The target is Zinc finger DksA/TraR C4-type domain-containing protein, from Actinomycetota.

Target sequence: MEKSIKGASKGGTKSADSNRPNVAAVTIPPIADLSDEELDELSPEEFIVGQKELLASEREILLDQAANLKAEADRLAMDAEPGEVQFDEESGEGGTTTIDRERDLALAAQARAGVEEIDEAFRRINMGNYGVCENCKNPIPRARLRALPYAKLCVRCKAGGLSALR

Starting binder: DEDDEEEEKIFISLNVELLKMIRKMRKKIKDKDGDGESSPHKRRKLRSMFRNFLQLRRYFLNDDD

Predicted complex (target, then binder):
Amino acid sequence: MEKSIKGASKGGTKSADSNRPNVAAVTIPPIADLSDEELDELSPEEFIVGQKELLASEREILLDQAANLKAEADRLAMDAEPGEVQFDEESGEGGTTTIDRERDLALAAQARAGVEEIDEAFRRINMGNYGVCENCKNPIPRARLRALPYAKLCVRCKAGGLSALR
Amino acid sequence: DEDDEEEEKIFISLNVELLKMIRKMRKKIKDKDGDGESSPHKRRKLRSMFRNFLQLRRYFLNDDD
Repeated sequence: MEKSIKGASKGGTKSADSNRPNVAAVTIPPIADLSDEELDELSPEEFIVGQKELLASEREILLDQAANLKAEADRLAMDAEPGEVQFDEESGEGGTTTIDRERDLALAAQARAGVEEIDEAFRRINMGNYGVCENCKNPIPRARLRALPYAKLCVRCKAGGLSALR
Repeated sequence: DEDDEEEEKIFISLNVELLKMIRKMRKKIKDKDGDGESSPHKRRKLRSMFRNFLQLRRYFLNDDD
């Protein structure tokens, strides 16, 4: 009954050298995981590669969710009998399949509008003017572009609202 | 000026977290589909998280519209 050998191997020297993950040698880690200092140290080419990965990843999520919302709306349309109220724990009363379907379709449309904005950001990359504030023409900080790879304004111009007045 | 930068860091953190949660929930739903049908509760929760993500996204973008 005493043959639990699990404790004996951890002192064993798995020689797990974890000072440096080998992954860093080939690909840029998710750019969102970099410190601001590491982000600023990227070459322009490395930064653009990371931004393209962020844009593609978010684009895929938006498309996937738009498709899922559309499929849910279609499912609700199949079950739309006027006399039955769909069970719904979260959104309170409103309670008809028609309302839920319209909500799903509106979210799907918003998601597809987001895809269009991401495709515009890809065009700015291809044209070479990615990362330039459309209002003040200064570079948008890399930290902001990391969070919002589709951003067209720096945080000050966005916060100022009517940039023509300022 | 520092207030603008700190505010942006907060929103960056929220955006990253929302995307991570959405990815994680998508994987859970897909695993259930392979094993059976996905839970209506999980799909509804994913819809709610996705709506919050879109609202946060619009905050960053629609100020110029």

Every structure and outcome here is a computed prediction, and none has been checked by experiment.

## Round 1: Position 12

What does Ile12Val do in the binder's first helix?

Prediction: The variant scores level with the starting design, which remains the current lead. Both side chains rest against the target's Ala147, so the extra methyl group of isoleucine seems dispensable.

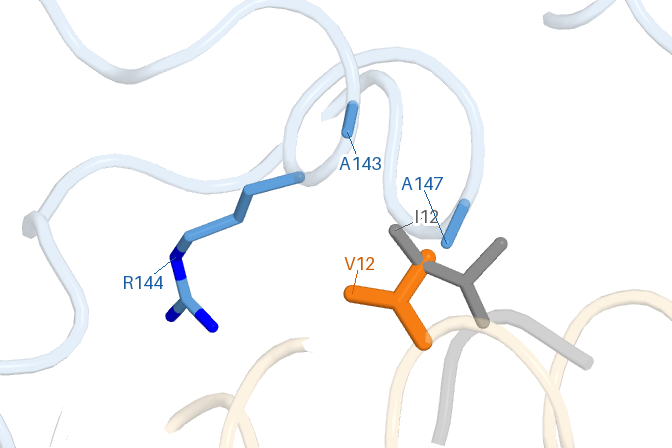
Ile12Val beside the target's Ala143, Arg144 and Ala147, with the old side chain gray, the new one orange and target residues blue. Here and below, any dashes link polar atoms that lie close in one sampled model; the text counts only contacts that most of the models share.

## Round 2: Positions 26 and 58

How does the binder fare with Arg26Lys and Arg58Ser, one in each helix?

Prediction: It is predicted to bind worse, and both swaps are dropped. Arg26 forms a salt bridge with the target's Asp64, while Arg58 only grazes the target's Gln110. Lysine keeps the charge but may not reproduce arginine's geometry. With no reliable pose for the variant, either swap could be responsible.

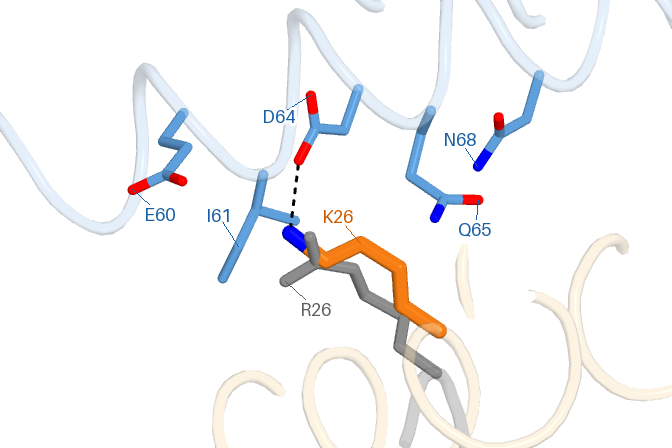
Arg26Lys near the target's Ile61, Asp64 and Gln65.

## Round 3: Position 63

What happens when Asp63Asn removes a charge from the binder's tail?

Prediction: The design scores about the same, so the current lead stands. Aspartate brushes the target's Lys158, and asparagine brushes Lys158 and Ala159. The charge apparently contributes little at this fringe.

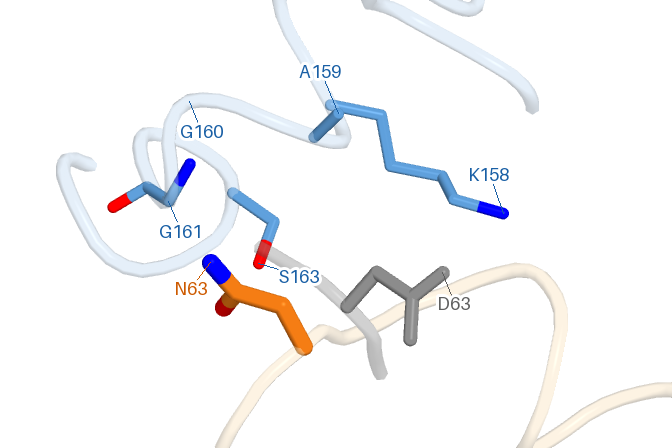
Asp63Asn with the target's Lys158, Ala159 and Gly161.

## Round 4: Positions 4 and 46

What follows from Asp4Leu in the first helix together with Leu46Tyr in the second?

Prediction: The pair scores below the current lead and is discarded. Asp4 hardly reaches the target's Val155, whereas Leu46 lies against the target's Gln65. A bulky ring may fit poorly there, but the variant's placement is uncertain and neither swap is tested alone.

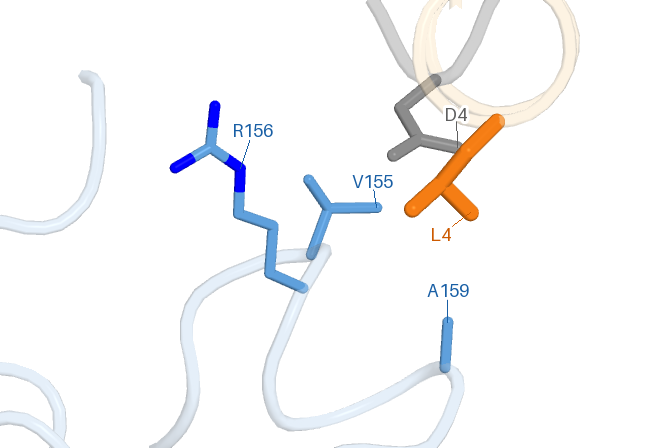
Asp4Leu near the target's Val155, Arg156 and Ala159.

## Round 5: Positions 1 and 63

How do Asp1Gly and Asp63Gly, at opposite ends of the binder, affect it?

Prediction: Modelled binding hardly changes, and neither swap is kept. Gly1 gives up the aspartate's salt bridge to the target's Arg156, while Gly63 still skims the target's Lys158. A salt bridge from a chain end may be worth little, since such ends tend to be mobile and solvated.

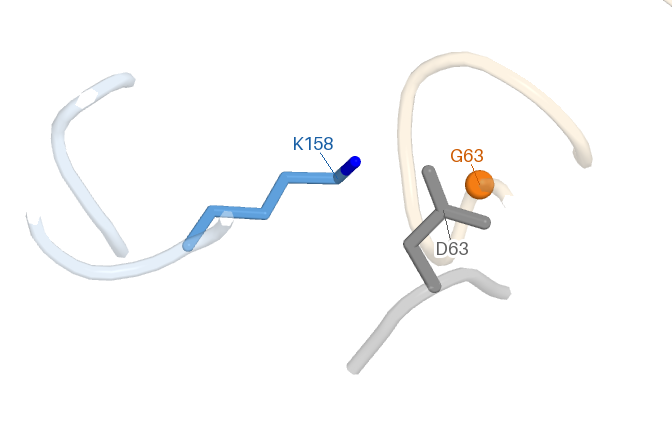
Asp63Gly beside the target's Lys158, with the old binder laid onto the new pose.

## Round 6: Positions 44 and 57

What do Arg44His and Arg57Ser do in the binder's second helix?

Prediction: This variant is predicted to bind worse and is set aside. In the current lead, Arg44 hydrogen-bonds to the target's Ser91. Arg57 forms salt bridges with the target's Glu58 and Glu117, hydrogen-bonds to the Gly114 backbone and leans on Tyr150. Serine lacks the reach and charge for that job, making it the likelier cause, though the swaps come together and yield no dependable pose.

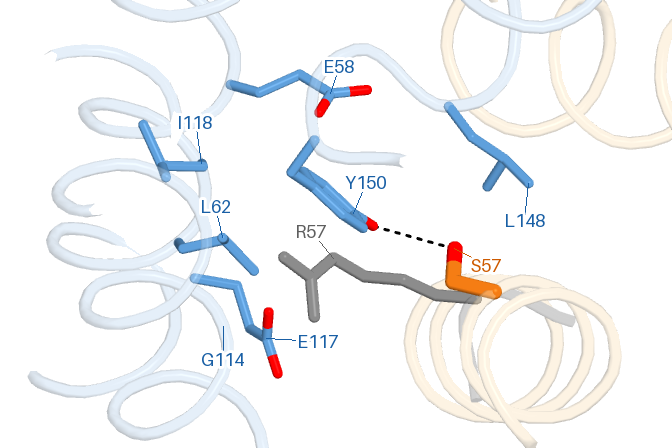
Arg57Ser among the target's Glu58, Gly114, Glu117 and Tyr150.

## Round 7: Positions 1 and 30

Where do Asp1Leu and Lys30His leave the binder?

Prediction: It scores alongside the current lead, which is retained. Leu1 trades the salt bridge with the target's Arg156 for a glancing touch, again suggesting that the bridge is optional. Neither lysine nor histidine at binder position 30, in the first helix, holds a steady target contact.

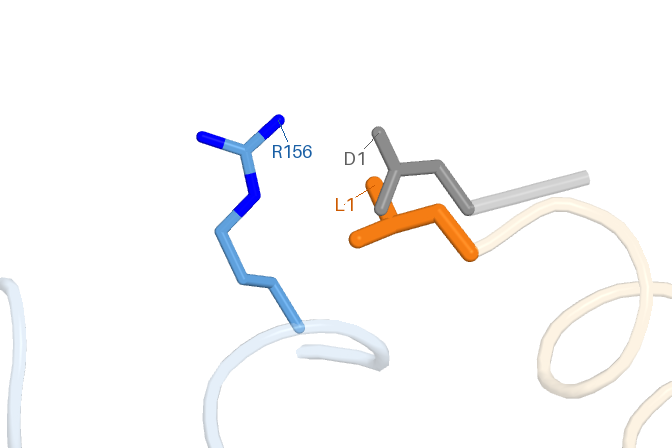
Asp1Leu beside the target's Arg156, with the old binder laid onto the new pose.

## Round 8: Positions 46 and 53

What comes of pairing Leu46Phe with Phe53Ile in the binder's second helix?

Prediction: The result scores below the current lead and goes no further. Leu46 sits against the target's Gln65 and Phe53 against its Glu58, but the variant cannot be placed with confidence. Both designs with a ring at position 46 lose ground, hinting at limited room, although each carries another swap.

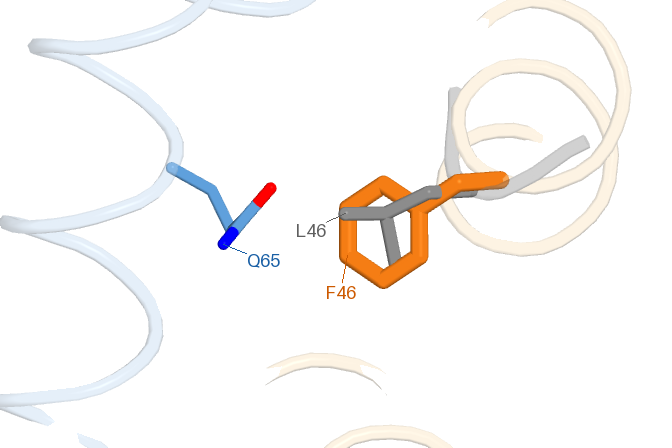
Leu46Phe next to the target's Gln65.

## Round 9: Position 54

How does the binder respond to Leu54Ser, also in the second helix?

Prediction: It is expected to bind worse, so leucine stays. Leu54 only lightly touches the target's Leu62, Leu107, Gln110 and Ala111, and the variant has no trustworthy pose. A small polar serine may leave this largely nonpolar patch uncovered, or weaken the binder's helix.

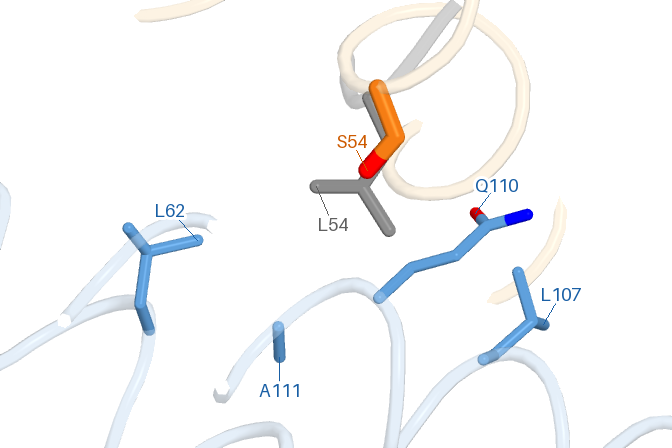
Leu54Ser facing the target's Leu62, Leu107, Gln110 and Ala111.

## Round 10: Position 15

What is the effect of Asn15Phe in the binder's first helix?

Prediction: The variant is predicted to bind better and becomes the current lead. Asparagine hydrogen-bonds to the backbone of the target's Ala147, whereas phenylalanine lies against Ala147 and Leu148. Covering that nonpolar surface plausibly outweighs the lost bond. Elsewhere, the binder's Arg57 gains a hydrogen bond to the target's Tyr150, and the binder's Phe60 backbone gains one to the target's Arg144.

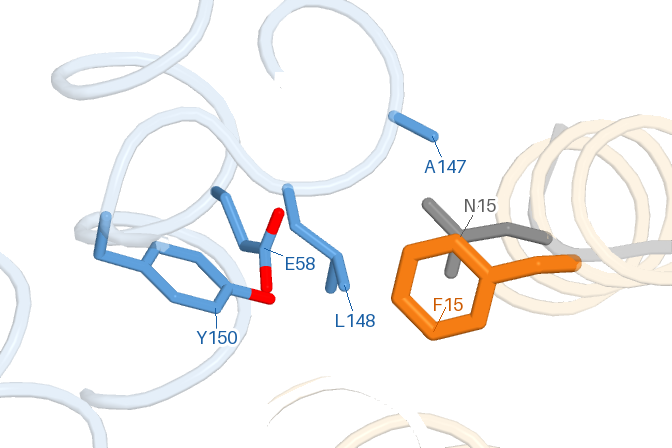
Asn15Phe with the target's Ala147, Leu148 and Tyr150.

## Round 11: Position 50

What happens when Phe50Tyr adds a hydroxyl in the binder's second helix?

Prediction: The design scores far below the current lead, and the swap is rejected. Phe50 nestles among the target's Leu62, Gln65, Leu69 and Ala111. No reliable pose emerges for tyrosine, but its hydroxyl probably crowds this mostly hydrophobic pocket or is buried without a partner.

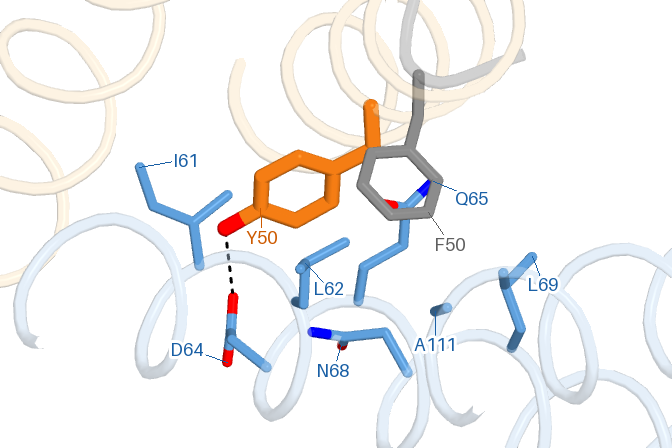
Phe50Tyr among the target's Leu62, Gln65, Leu69 and Ala111.

## Round 12: Positions 19 and 60

How do Leu19Arg in the first helix and Phe60Leu in the second change the binder?

Prediction: Together they score far above the current lead and are carried forward. Leu19 rests on the target's Ile61. Arg19 instead forms a salt bridge with the target's Glu58 and hydrogen-bonds to Tyr150 and the Ala147 backbone, linking a target helix to a region distant in sequence.

Leu60 preserves phenylalanine's contacts with the target's Leu148 and Arg144. The binder's Leu61 now also reaches Leu148, while its Phe15 loses touch with Ala147 and its Arg57 with Gly114. The new polar network is an appealing explanation, but neither swap is isolated.

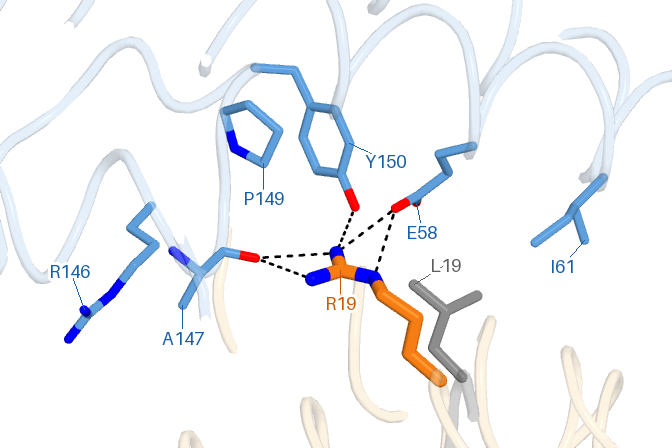
Leu19Arg near the target's Glu58, Ile61, Ala147 and Tyr150.

## Round 13: Position 47

What does Arg47Asn do in the binder's second helix?

Prediction: It scores on a par with the current lead and is not adopted. Arg47 touches the target's Leu69 and pairs with Asp104, but also sits near the like-charged Arg103. Asparagine exchanges all this for a hydrogen bond to the target's Glu72, so the gains and losses may cancel.

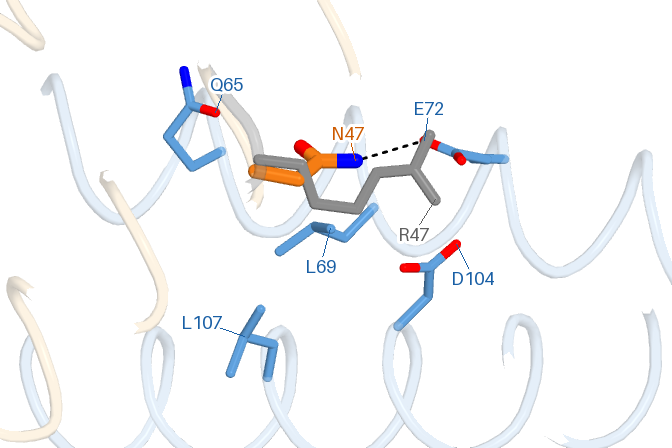
Arg47Asn with the target's Leu69, Glu72 and Asp104.

## Round 14: Positions 54 and 62

How does the binder fare with Leu54Met in the second helix and Asn62Tyr just beyond it?

Prediction: It is predicted to bind better and takes over as the current lead. Leu54 lies against the target's Gln110, and the longer, flexible methionine also covers Leu107. Asn62 merely skirts the target's Leu153 and Lys158, whereas Tyr62 hydrogen-bonds to its Glu117. The binder's Phe50 also reaches Leu107, and its Arg47 gains a salt bridge to the target's Glu72. Either swap, or both, could supply the benefit.

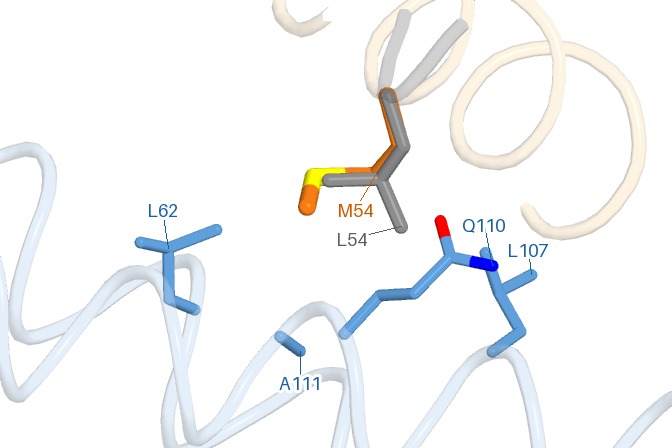
Leu54Met facing the target's Leu62, Leu107, Gln110 and Ala111.

## Round 15: Positions 4 and 47

What happens when Arg47Asn returns, this time with Asp4Glu?

Prediction: Computed binding stays about the same, and the current lead is unchanged. Asp4 rests on the target's Ala159, while Glu4 only brushes Val155 and Ala159. Asn47 keeps contact with the target's Leu69 but loses the salt bridges to Glu72 and Asp104. The contacts do not explain why that costs so little.

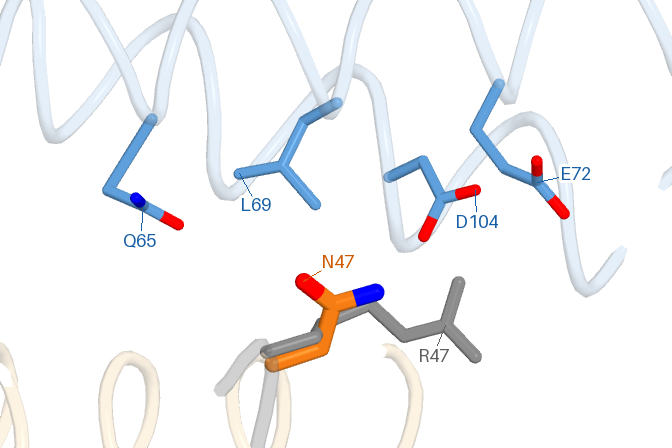
Arg47Asn near the target's Gln65, Leu69, Glu72 and Asp104.

## Round 16: Positions 19 and 57

What follows from Arg19Glu and Arg57Tyr, one in each binder helix?

Prediction: The variant is predicted to bind far worse and is discarded. Both arginines pair with the target's Glu58 and hydrogen-bond to its Tyr150, and Arg57 also pairs with its Glu117. The swaps remove these positive charges and bring a negative one to an acidic site. That probably dismantles the network, though no credible pose remains and the blame cannot be divided.

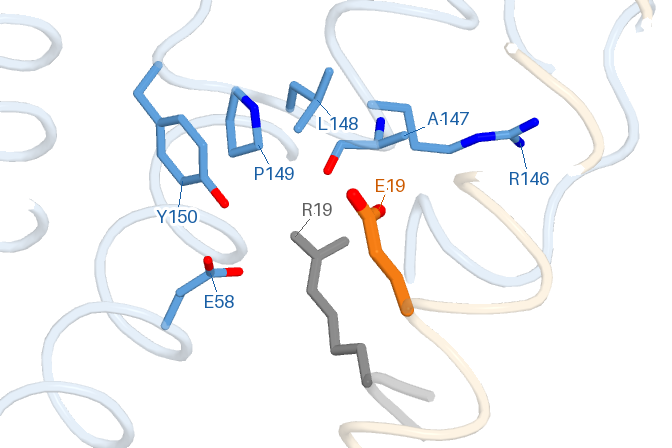
Arg19Glu near the target's Glu58, Ala147 and Tyr150, with the variant laid onto the earlier design's pose.

## Round 17: Position 63

What does Asp63Gly do on its own in the binder's tail?

Prediction: It scores much like the current lead and is left out. Aspartate grazes the target's Lys158, Ala159 and Gly161, and glycine only Lys158. As before, this side chain seems to matter little.

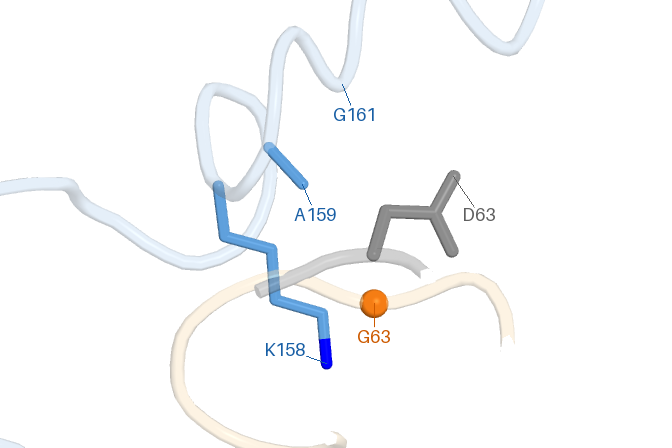
Asp63Gly beside the target's Lys158, Ala159 and Gly161.

## What the target wants

The best design comes from round 14 and carries Asn15Phe, Leu19Arg, Leu54Met, Phe60Leu and Asn62Tyr. It scores far above the start, with a confidently modelled interface.

Final binder: DEDDEEEEKIFISLFVELRKMIRKMRKKIKDKDGDGESSPHKRRKLRSMFRNFMQLRRYLLYDDD

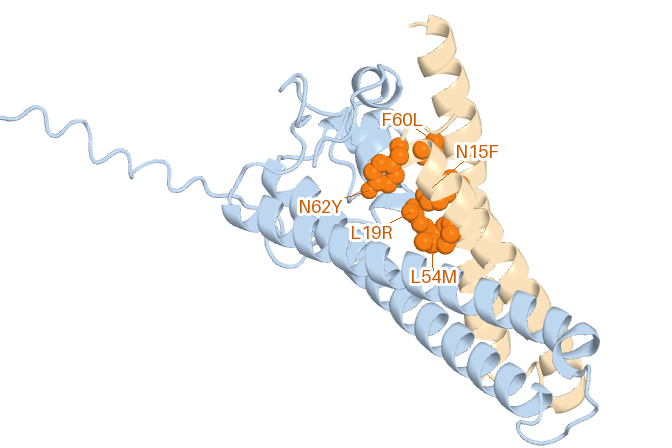
The whole final complex, with the target pale blue, the binder pale orange and side chains that differ from the start as orange spheres.

The predictions favor arginines at binder positions 19 and 57, facing the target's Glu58, Glu117 and Tyr150. They also favor nonpolar cover: the binder's Phe50 in the pocket lined by the target's Leu62, Leu69 and Ala111, methionine or leucine at 54 near the target's Leu107, and the binder's Phe15, Leu60 and Leu61 against the target's Leu148. The binder's Tyr62 may add a useful hydrogen bond to the target's Glu117. Binder positions 1, 12, 30, 47 and 63 tolerate the swaps tried.

The clearest things to avoid in the binder are tyrosine at 50 and serine at 54. Paired swaps also argue, less directly, against replacing Arg19, Arg26, Phe53 or Arg57, and against an aromatic ring at 46.